# A minibinder against an Asgard MoaB/Mog domain protein

The target is a MoaB/Mog domain-containing protein from the Asgard group.

Target sequence: MTDKNHSEHPRRAGFVVIGNEVLDGVVLDTNSNWMEPRLTALGLEMKMLVSVRDDLEEIGKALHFACENCDVVITTGGLGPTHDDMTLKAVARALGRELELDEEALRIVEKQYRKLYEEEIVKSPEITKSRKKMAILPAGAEALNNSVGGAPGVRLNHEGTTIFCLPGVPSELRFIFEESVLPWLEERISQRYHETVVEFDTNDESTFAPAIDEVMKEYPDVYVKSMPKTYGTTWTLRVWISARGEDSLELEERVEKAVRKLEEVTGIKSSRADE

Starting binder sequence: MSSSYRFTREQAEELAEYLRSRSFNAEVRDDGSISVVRAPSPDRPRRRSALVATVSKEDGRYAVLFIRPGMFVSAFFPPSEFDEMVALLEKILS

The two are predicted to dock like this:
């Protein structure tokens, strides 16, 4: 068995952030920060982020790290028309796939440059060699629509992992993510997510940490986090408790058990912050 | 500071001792995180790894950070995935 379908029930997500400017700290990685809460809300576990230089071999290594640990991998950057835009070549090389002109990707590029020309954003709708490059995809890949800029997104499968390649420009990434990535995930995620916020009548976060550790050890599928104070006037500690699983009612009960255990260990009564 | 709690000194020393038993050179830092490199072996007594990993605790999960030329990795492991975390350290520091 040399290749298998994409994950039917993805659980773990990872990012491969491509670009010298992001790795060197010249540009903040706002794209990952924007995507993470949206993926978490679907029930995905954000497992890994890899930031990597514009280098064919290093991108391939980063992709393999991510695919070995995640069911869904999202690359950002390197899909434009310039020489520094090497993501698809690196992906193809890493996965042992030929690069080929994709007719759907070409239609997207042609449509977008005509639109950008009509909007007076570019001086010509002509599909130059550098513009055509954005339609050359790894064999077996699927093009994803981009109505904001010229570079199509890309989806492909590798050994049970689904890989999405997205442009680095935030407006383009967000469009493709919302139109193509989120709906694809929503159809396939069976995992549910439940959270609650409770308040404890204490202002000492440091004495609460051992109790949190004990609860998470007993309920390893439950995450417990105290919410940091940004003001010195609060007399209560807010505690965020979340869990992932397949049954929403079971998750609600599991979270409730974790709350009761936290009350037991601390000897402090809680109240619901949203009540 | 991003997380509301970190390793206690005792927790960090316990984990560092465990990692040393797994052939790592692990030391607890002043901030409570653990630096991890591959320990020298009898065959390579002066081995120096260019790669250092940092293990910390963040939001009740282990956070592994490592940096090498051209790559920066952050990975997260809840307590139930402790063995998976150790396997990653073995792979990246080998």
């Amino acid at each position: 068995m040399t290749d298998k379908n994409h994950s039917e029930h993805p659980r773990r997500a990872g990012f491969v952030v491509i670009g010298n400017e992001v790795l060197d700290g010249v540009v903040l990685d706002t794209n990952s920060n924007w995507m993470e809460p949206r993926l978490t809300a679907l029930g995905l576990e954000m497992k890994m982020l890899v930031s990597v230089r514009d280098d064919l071999e290093e991108i391939g290594k980063a992709l393999h790290f991510a695919c070995e640990n995640c069911d869904v991998v999202i690359t950002t950057g390197g899909l434009g028309p310039t020489h520094d835009d090497m993501t698809l070549k690196a992906v193809a090389r890493a996965l042992g796939r030929e690069l080929e002109l994709d007719e759907e990707a070409l239609r997207i590029v042609e449509k977008q440059y005509r639109k950008l020309y009509e909007e007076e954003i570019v001086k010509s709708p002509e599909i130059t060699k550098s513009r055509k490059k954005m339609a050359i995809l790894p064999a077996g890949a699927e093009a994803l629509n981009n109505s904001v800029g010229g570079a199509p997104g890309v989806r492909l499968n590798h050994e049970g992992t689904t890989i999405f390649c997205l442009p680095g420009v935030p407006s383009e990434l967000r469009f493709i993510f919302e139109e193509s990535v989120l709906p694809w995930l929503e159809e396939r995620i069976s995992q549910r997510y439940h959270e609650t916020v409770v308040e404890f009548d204490t202002n000492d976060e440091s004495t609460f940490a051992p109790a949190i550790d004990e609860v998470m050890k007993e309920y390893p599928d439950v995450y417990v986090k105290s919410m940091p104070k940004t003001y010195g006037t609060t007399w209560t500690l807010r505690v965020w408790i979340s869990a992932r699983g397949e049954d929403s009612l079971e998750l609600e009960e599991r979270v409730e058990k974790a709350v009761r255990k936290l009350e037991e260990v601390t000897g402090i009564k809680s109240s619901r912050a949203d009540e | 500071m991003s997380s509301s709690y970190r390793f206690t000194r005792e927790q960090a020393e316990e984990l560092a001792e465990y990692l040393r038993s797994r052939s790592f050179n692990a030391e607890v830092r002043d901030d409570g995180s653990i630096s991890v490199v591959r320990a020298p072996s009898p065959d390579r007594p002066r081995r120096r790894s260019a790669l250092v990993a940092t293990v910390s605790k963040e939001d009740g999960r282990y956070a592994v950070l490592f940096i090498r030329p051209g790559m920066f990795v952050s990975a997260f492991f809840p307590p139930s995935e402790f063995d998976e975390m150790v396997a990653l350290l073995e792979k990246i520091l080998s």

All structures here are computed, and the effect of each substitution is inferred from those predictions rather than measured.

## The paired strand and its flanks

The first variant is A75N. Binder Ala75 sits in the fifth strand, which pairs with a target strand, and it lightly brushes target Lys47 and Met48. With A75N, the predicted association seems to deteriorate sharply. No reliable bound arrangement emerges, and the starting sequence remains the working design. A polar amide may be costly to bury beside methionine without hydrogen-bond partners.

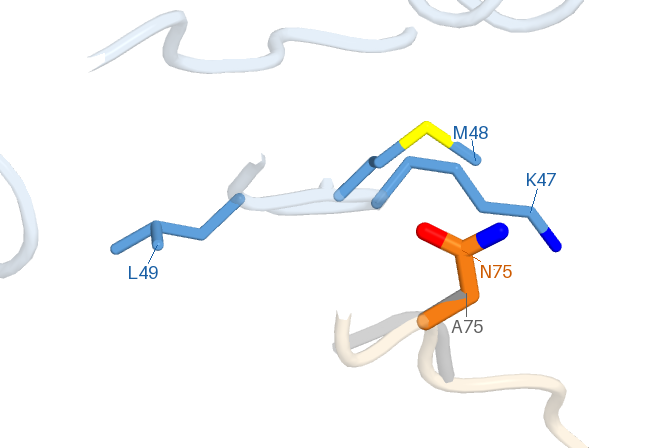
A75N near target Lys47, Met48 and Leu49, with the old side chain gray, the new one orange and target residues blue. Each close-up shows one of several predicted models, with close polar atoms joined by dashes; the discussion ignores those that don't recur across predictions.

In Q11M/F77L/E81D, three binder contacts are altered. Gln11 hydrogen-bonds to target Asp213, Phe77 rests against target Lys47, and Glu81 forms salt bridges with target Arg12 and Lys47. The model says these substitutions greatly weaken the interface, and they are dropped. The binder cannot be placed with confidence. Losing a hydrogen bond, an aromatic ring or some of the acid's reach could each contribute.

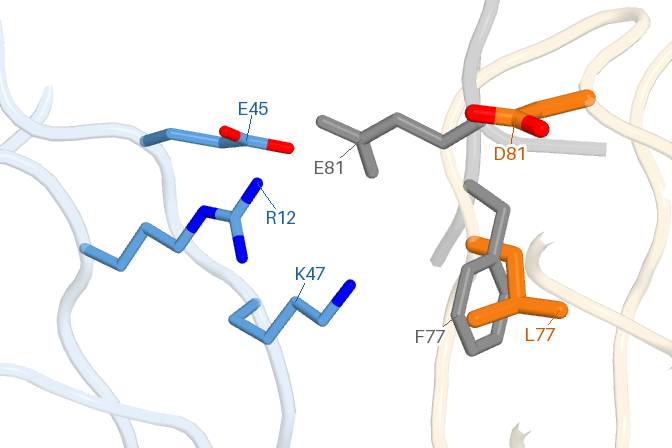
E81D and F77L beside target Arg12, Glu45 and Lys47.

M71W/E84S changes binder Met71, nestled among target Val50, Lys61, Ala62 and Phe65, and binder Glu84, a helix residue paired with target Arg12. For this variant, predicted binding probably deteriorates, so the working design stands. Again the placement is uncertain. A rigid indole may not fit where flexible methionine does, and serine cannot form a salt bridge, but the two effects cannot be separated.

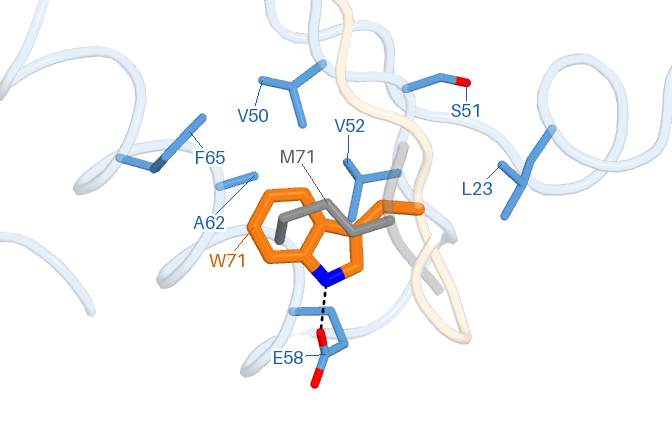
M71W among target residues including Val50, Glu58, Ala62 and Phe65.

## The amino-terminal loop

S4A removes the hydroxyl of binder Ser4, which lies against target Glu205 and hydrogen-bonds to target Ser226. With S4A, the modelled association seems to improve, and this becomes the working design. Ala4 only grazes target Ala209, Ile212 and Ser226. Elsewhere, binder Phe76 gains contact with target Met48, while binder Met71 and Ile92 leave target Phe65. A methyl group may suit this partly nonpolar patch better than a hydroxyl, though such light contacts explain little.

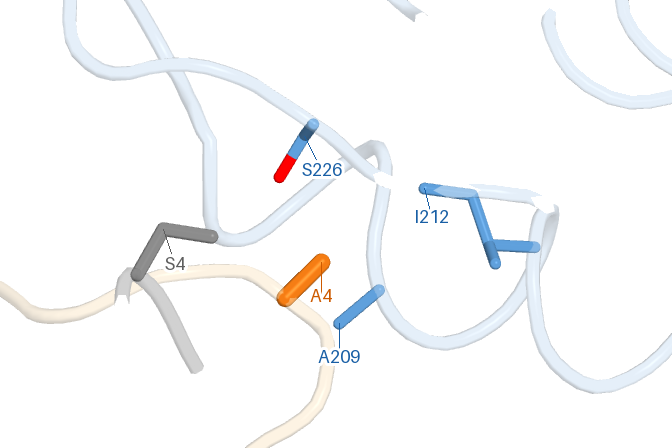
S4A near target Ala209, Ile212 and Ser226.

## Side chains along the strand pairing

F72W/E81D enlarges binder Phe72, whose backbone bonds to that of target Ser51, and shortens binder Glu81, the partner of target Arg12 and Lys47. The model predicts that the interface stays about as strong, and the pair is not adopted. Trp72 reaches target Leu23, and Asp81 keeps both salt bridges. The binder shifts, and its Gln11 and Lys57 lose target Asp213. Since aspartate is tolerated here, E81D alone probably does not explain the result for Q11M/F77L/E81D.

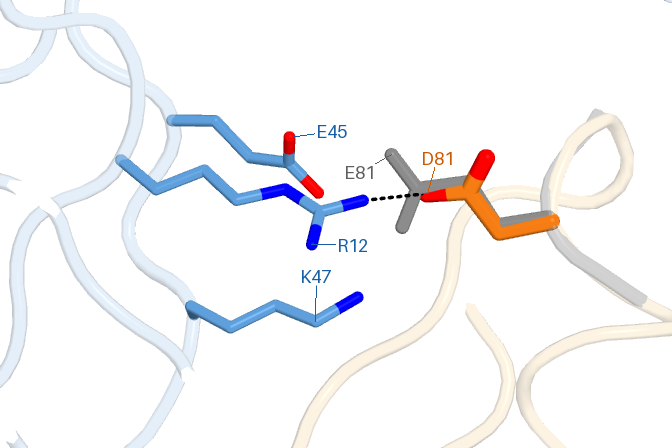
E81D with target Arg12, Glu45 and Lys47.

S74N alters binder Ser74, which pairs with target Leu49 through the backbone. For this variant, predicted binding probably persists unchanged, and serine is retained. Asn74 makes the same pairing, presumably because main-chain hydrogen bonds can survive a modest change of side chain.

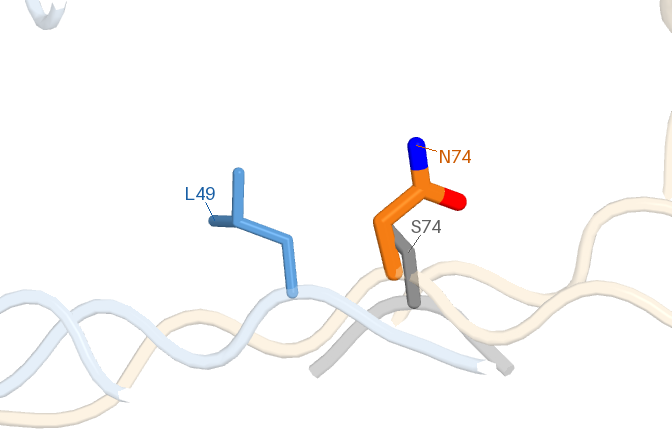
S74N opposite target Leu49.

F72S removes the ring from binder Phe72, the backbone partner of target Ser51. With F72S, the computed association seems to hold, and the working design stays as it is. Ser72 preserves the pairing. The binder shifts, losing its bonds to target Asp213, while binder Arg68 gains a salt bridge to target Glu58. The ring appears dispensable, which suggests that this position works mainly through its backbone.

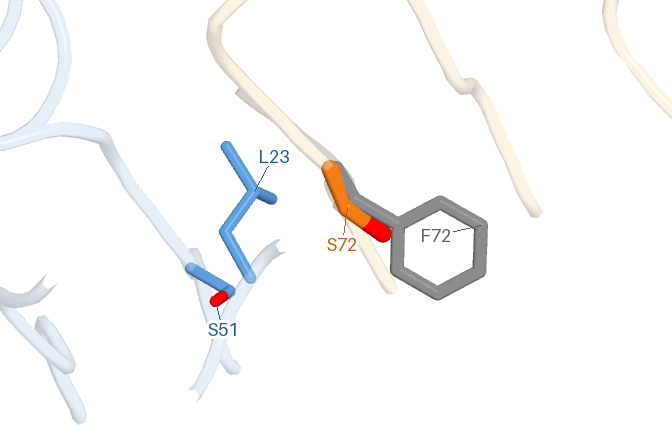
F72S near target Leu23 and Ser51.

A75W puts a large aromatic group in place of binder Ala75, which now rests against target Met48. The model says the interface remains about as strong, so alanine is kept. Trp75 contacts both Met48 and Phe65 of the target, and the binder repositions, again giving up target Asp213. Taken with A75N, this suggests that polarity matters more than size here.

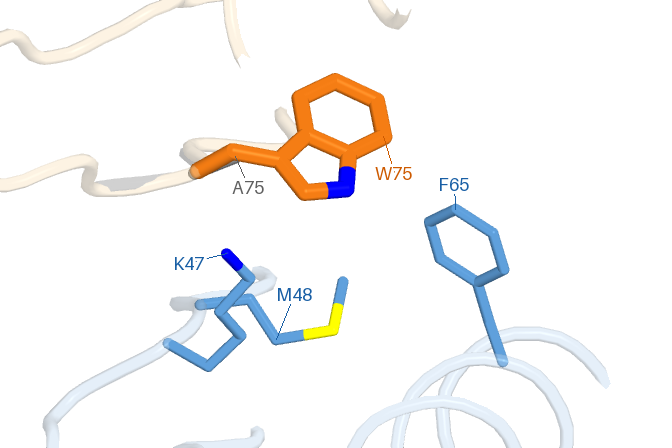
A75W with target Lys47, Met48 and Phe65.

## The second helix and the end of the strand

E84D/K91Q changes two residues of the binder's second helix: Glu84, now bridging target Arg12 and Lys47, and Lys91, paired with target Glu68. For this variant, predicted binding probably stays level, and neither substitution is carried forward. Asp84 loses its salt bridges and just reaches target Asn69. Gln91 hydrogen-bonds to target Glu68 and leans on target Phe65. The binder shifts, and new contacts, including binder Arg68 with target Glu58, may offset the lost ion pairs.

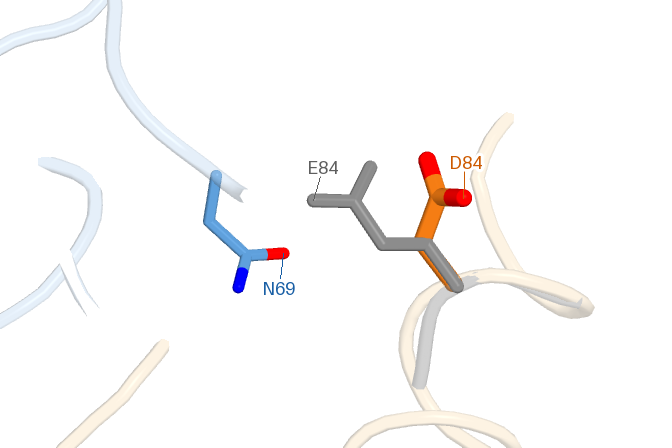
E84D near target Asn69.

A75D introduces a negative charge at binder Ala75, against target Met48. With A75D, the predicted association seems to deteriorate severely, and the substitution is discarded. The model finds no dependable placement. Stripping water from a carboxylate beside a nonpolar side chain is expensive, and aspartate is also a poor strand former. Both polar replacements thus fare much worse than the far bulkier tryptophan.

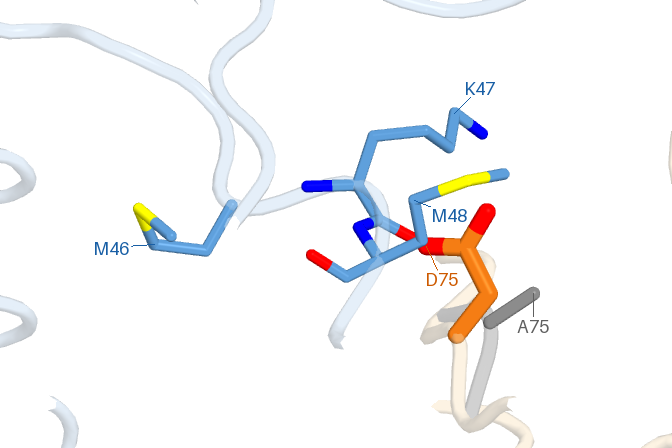
A75D beside target Met46, Lys47 and Met48.

F77A/E81R trims binder Phe77, now only lightly touching target Lys47, and reverses the charge of binder Glu81, which bridges target Arg12 and Lys47. The model says the pair greatly weakens the interface, leaving the working design in place. No trustworthy complex is obtained. Arginine would face two positive charges, making repulsion a plausible cause, but the lost ring may also matter.

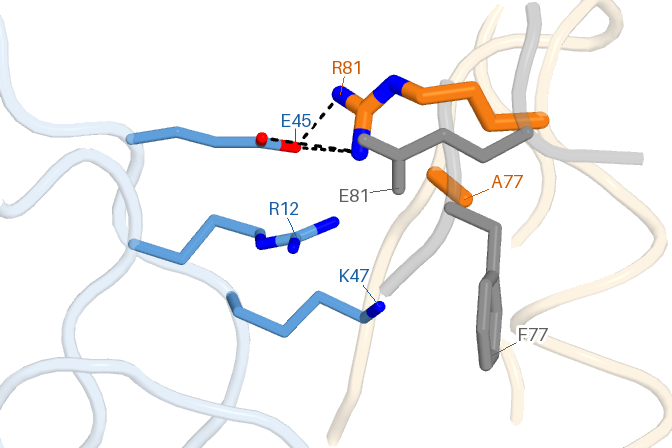
E81R and F77A with target Arg12, Glu45 and Lys47.

F77Y/K91R makes conservative changes to binder Phe77, at the edge of target Lys47, and binder Lys91, the partner of target Glu68. For this variant, modelled binding probably persists unchanged, and it is set aside. Tyr77 lies more fully against target Lys47, while Arg91 loses the salt bridge and skims target Phe65 as the binder shifts. An aromatic ring at 77 may be useful, since both variants lacking one fare badly, although each carries other substitutions.

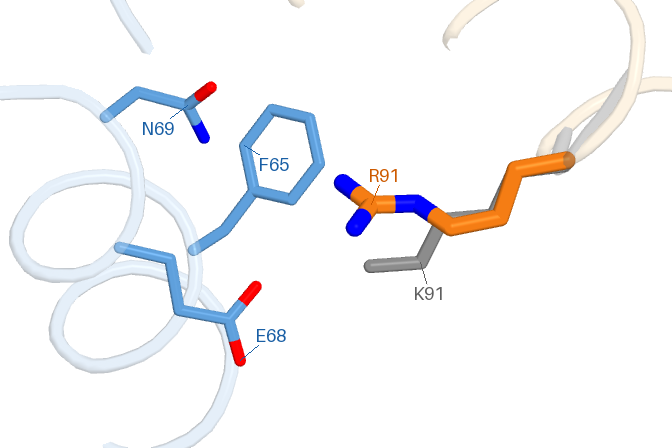
K91R near target Phe65, Glu68 and Asn69.

## Nonpolar patches and neighboring charges

A4L/V73A enlarges binder Ala4, which grazes target Ala209, Ile212 and Ser226, and shrinks binder Val73, which contacts target Val50 and Phe65. With this pair, the computed association seems to deteriorate, so neither is kept. Leu4 settles against target Ala209 and Ile212, and Ala73 retains both partners. However, binder Phe76 loses target Met48, and binder Glu84 loses target Lys47. Leucine may displace the loop, or alanine may fill the strand site less well than valine.

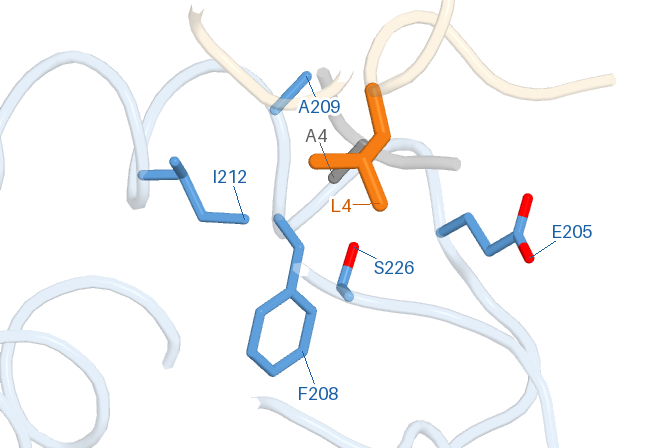
A4L among target Glu205, Phe208, Ala209, Ile212 and Ser226.

F72L/E84R changes binder Phe72, paired with target Ser51, and binder Glu84, which bridges target Arg12 and Lys47. The model predicts a weaker interface, and the working design is unchanged. Leu72 keeps the backbone pairing, but Arg84 brings a positive charge close to target Arg12. Because position 72 tolerates even serine, the charge reversal is the likelier cause, though it is not tested alone.

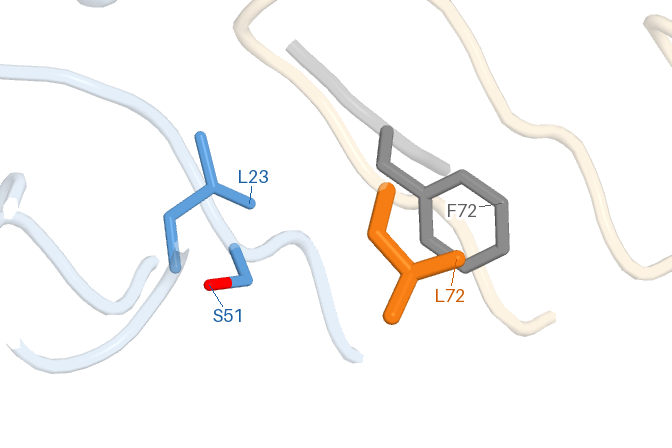
F72L near target Leu23 and Ser51.

F76V/P78R alters the end of the binder's fifth strand. Phe76 bonds through its backbone to target Lys47 and contacts target Met48, while Pro78, in the following loop, scarcely reaches target Glu45. For this variant, predicted binding probably improves greatly, and it becomes the working design. Val76 keeps the backbone bonds and lies against target Lys47. Arg78 forms a salt bridge with target Glu45, as does binder Arg61, although the bonds to target Asp213 are lost. Valine favors strands, and arginine supplies a partner for a nearby acid, so either or both may account for the gain.

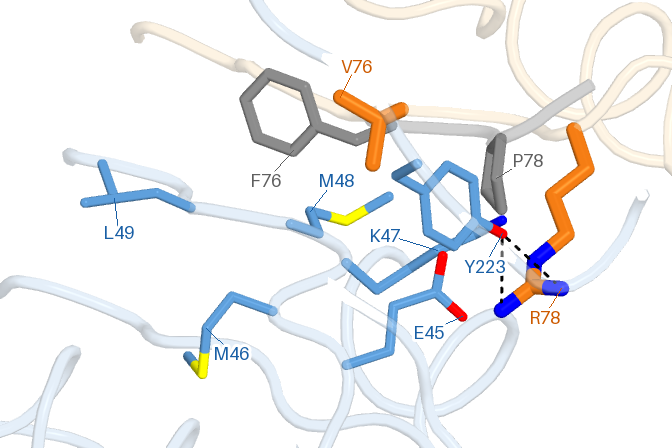
F76V and P78R along target Glu45 to Leu49, with target Tyr223.

M1L/S49H/F72Y changes three binder residues. Met1 brushes target Met227, Ser49 has no steady target contact, and Phe72 now lies against target Leu49 and Ser51 while keeping its backbone pairing. With these substitutions, the predicted association seems to improve, and all three are adopted. Tyr72 makes the same contacts, and neither Leu1 nor His49 consistently touches the target. Binder Gln11 and Lys57 regain target Asp213, and binder Asp59 bonds to the backbone of target Ser226. The effect may be indirect, as the substituted residues' own contacts do not explain it.

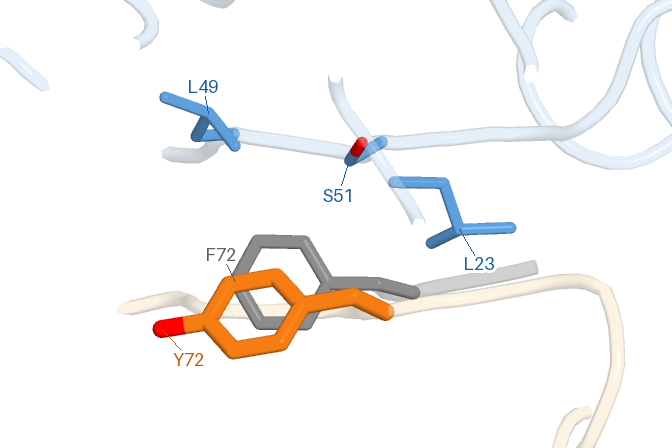
F72Y with target Leu23, Leu49 and Ser51.

## What the target favors

The best design carries M1L/S4A/S49H/F72Y/F76V/P78R. Its interface is confidently modelled, and it is predicted to bind far better than the starting sequence.

Final binder sequence: LSSAYRFTREQAEELAEYLRSRSFNAEVRDDGSISVVRAPSPDRPRRRHALVATVSKEDGRYAVLFIRPGMYVSAVFRPSEFDEMVALLEKILS

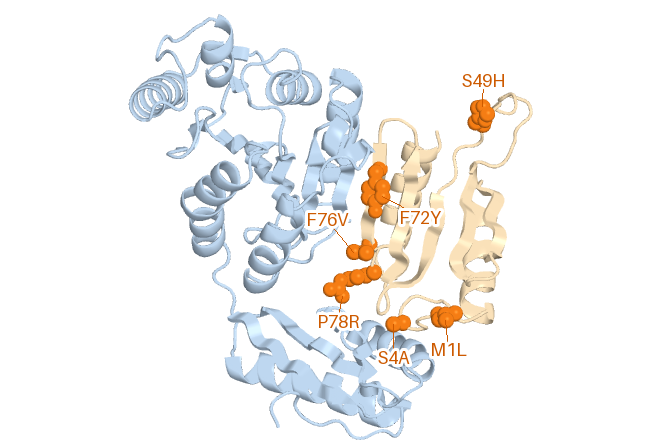
The final complex, with the target pale blue, the binder pale orange and side chains that differ from the start as orange spheres.

The predictions favor a binder strand that extends the target's sheet, with positions 70, 72, 74 and 76 pairing through the backbone with target Arg53, Ser51, Leu49 and Lys47. Positions 72 and 74 tolerate side-chain changes. The intervening Met71, Val73 and Ala75, with Leu88 and Ile92 from the helix, cover the target's nonpolar patch of Met48, Val50, Ala62 and Phe65. These are best kept nonpolar. Position 75 accepts a small or large hydrophobic residue, while asparagine and aspartate are strongly disfavored.

Around this core, the predictions favor complementary charges: binder acids at 81 and 84 near target Arg12 and Lys47, and binder Arg78 facing target Glu45, introduced together with Val76. Keeping an aromatic residue at 77 appears prudent. At the amino-terminal loop, alanine is preferred to serine at 4. The bonds to target Asp213 and the salt bridge to target Glu68 seem more expendable. The main things to avoid are polar groups at 75 and, on the evidence of combined substitutions, positive charge at 81 or 84.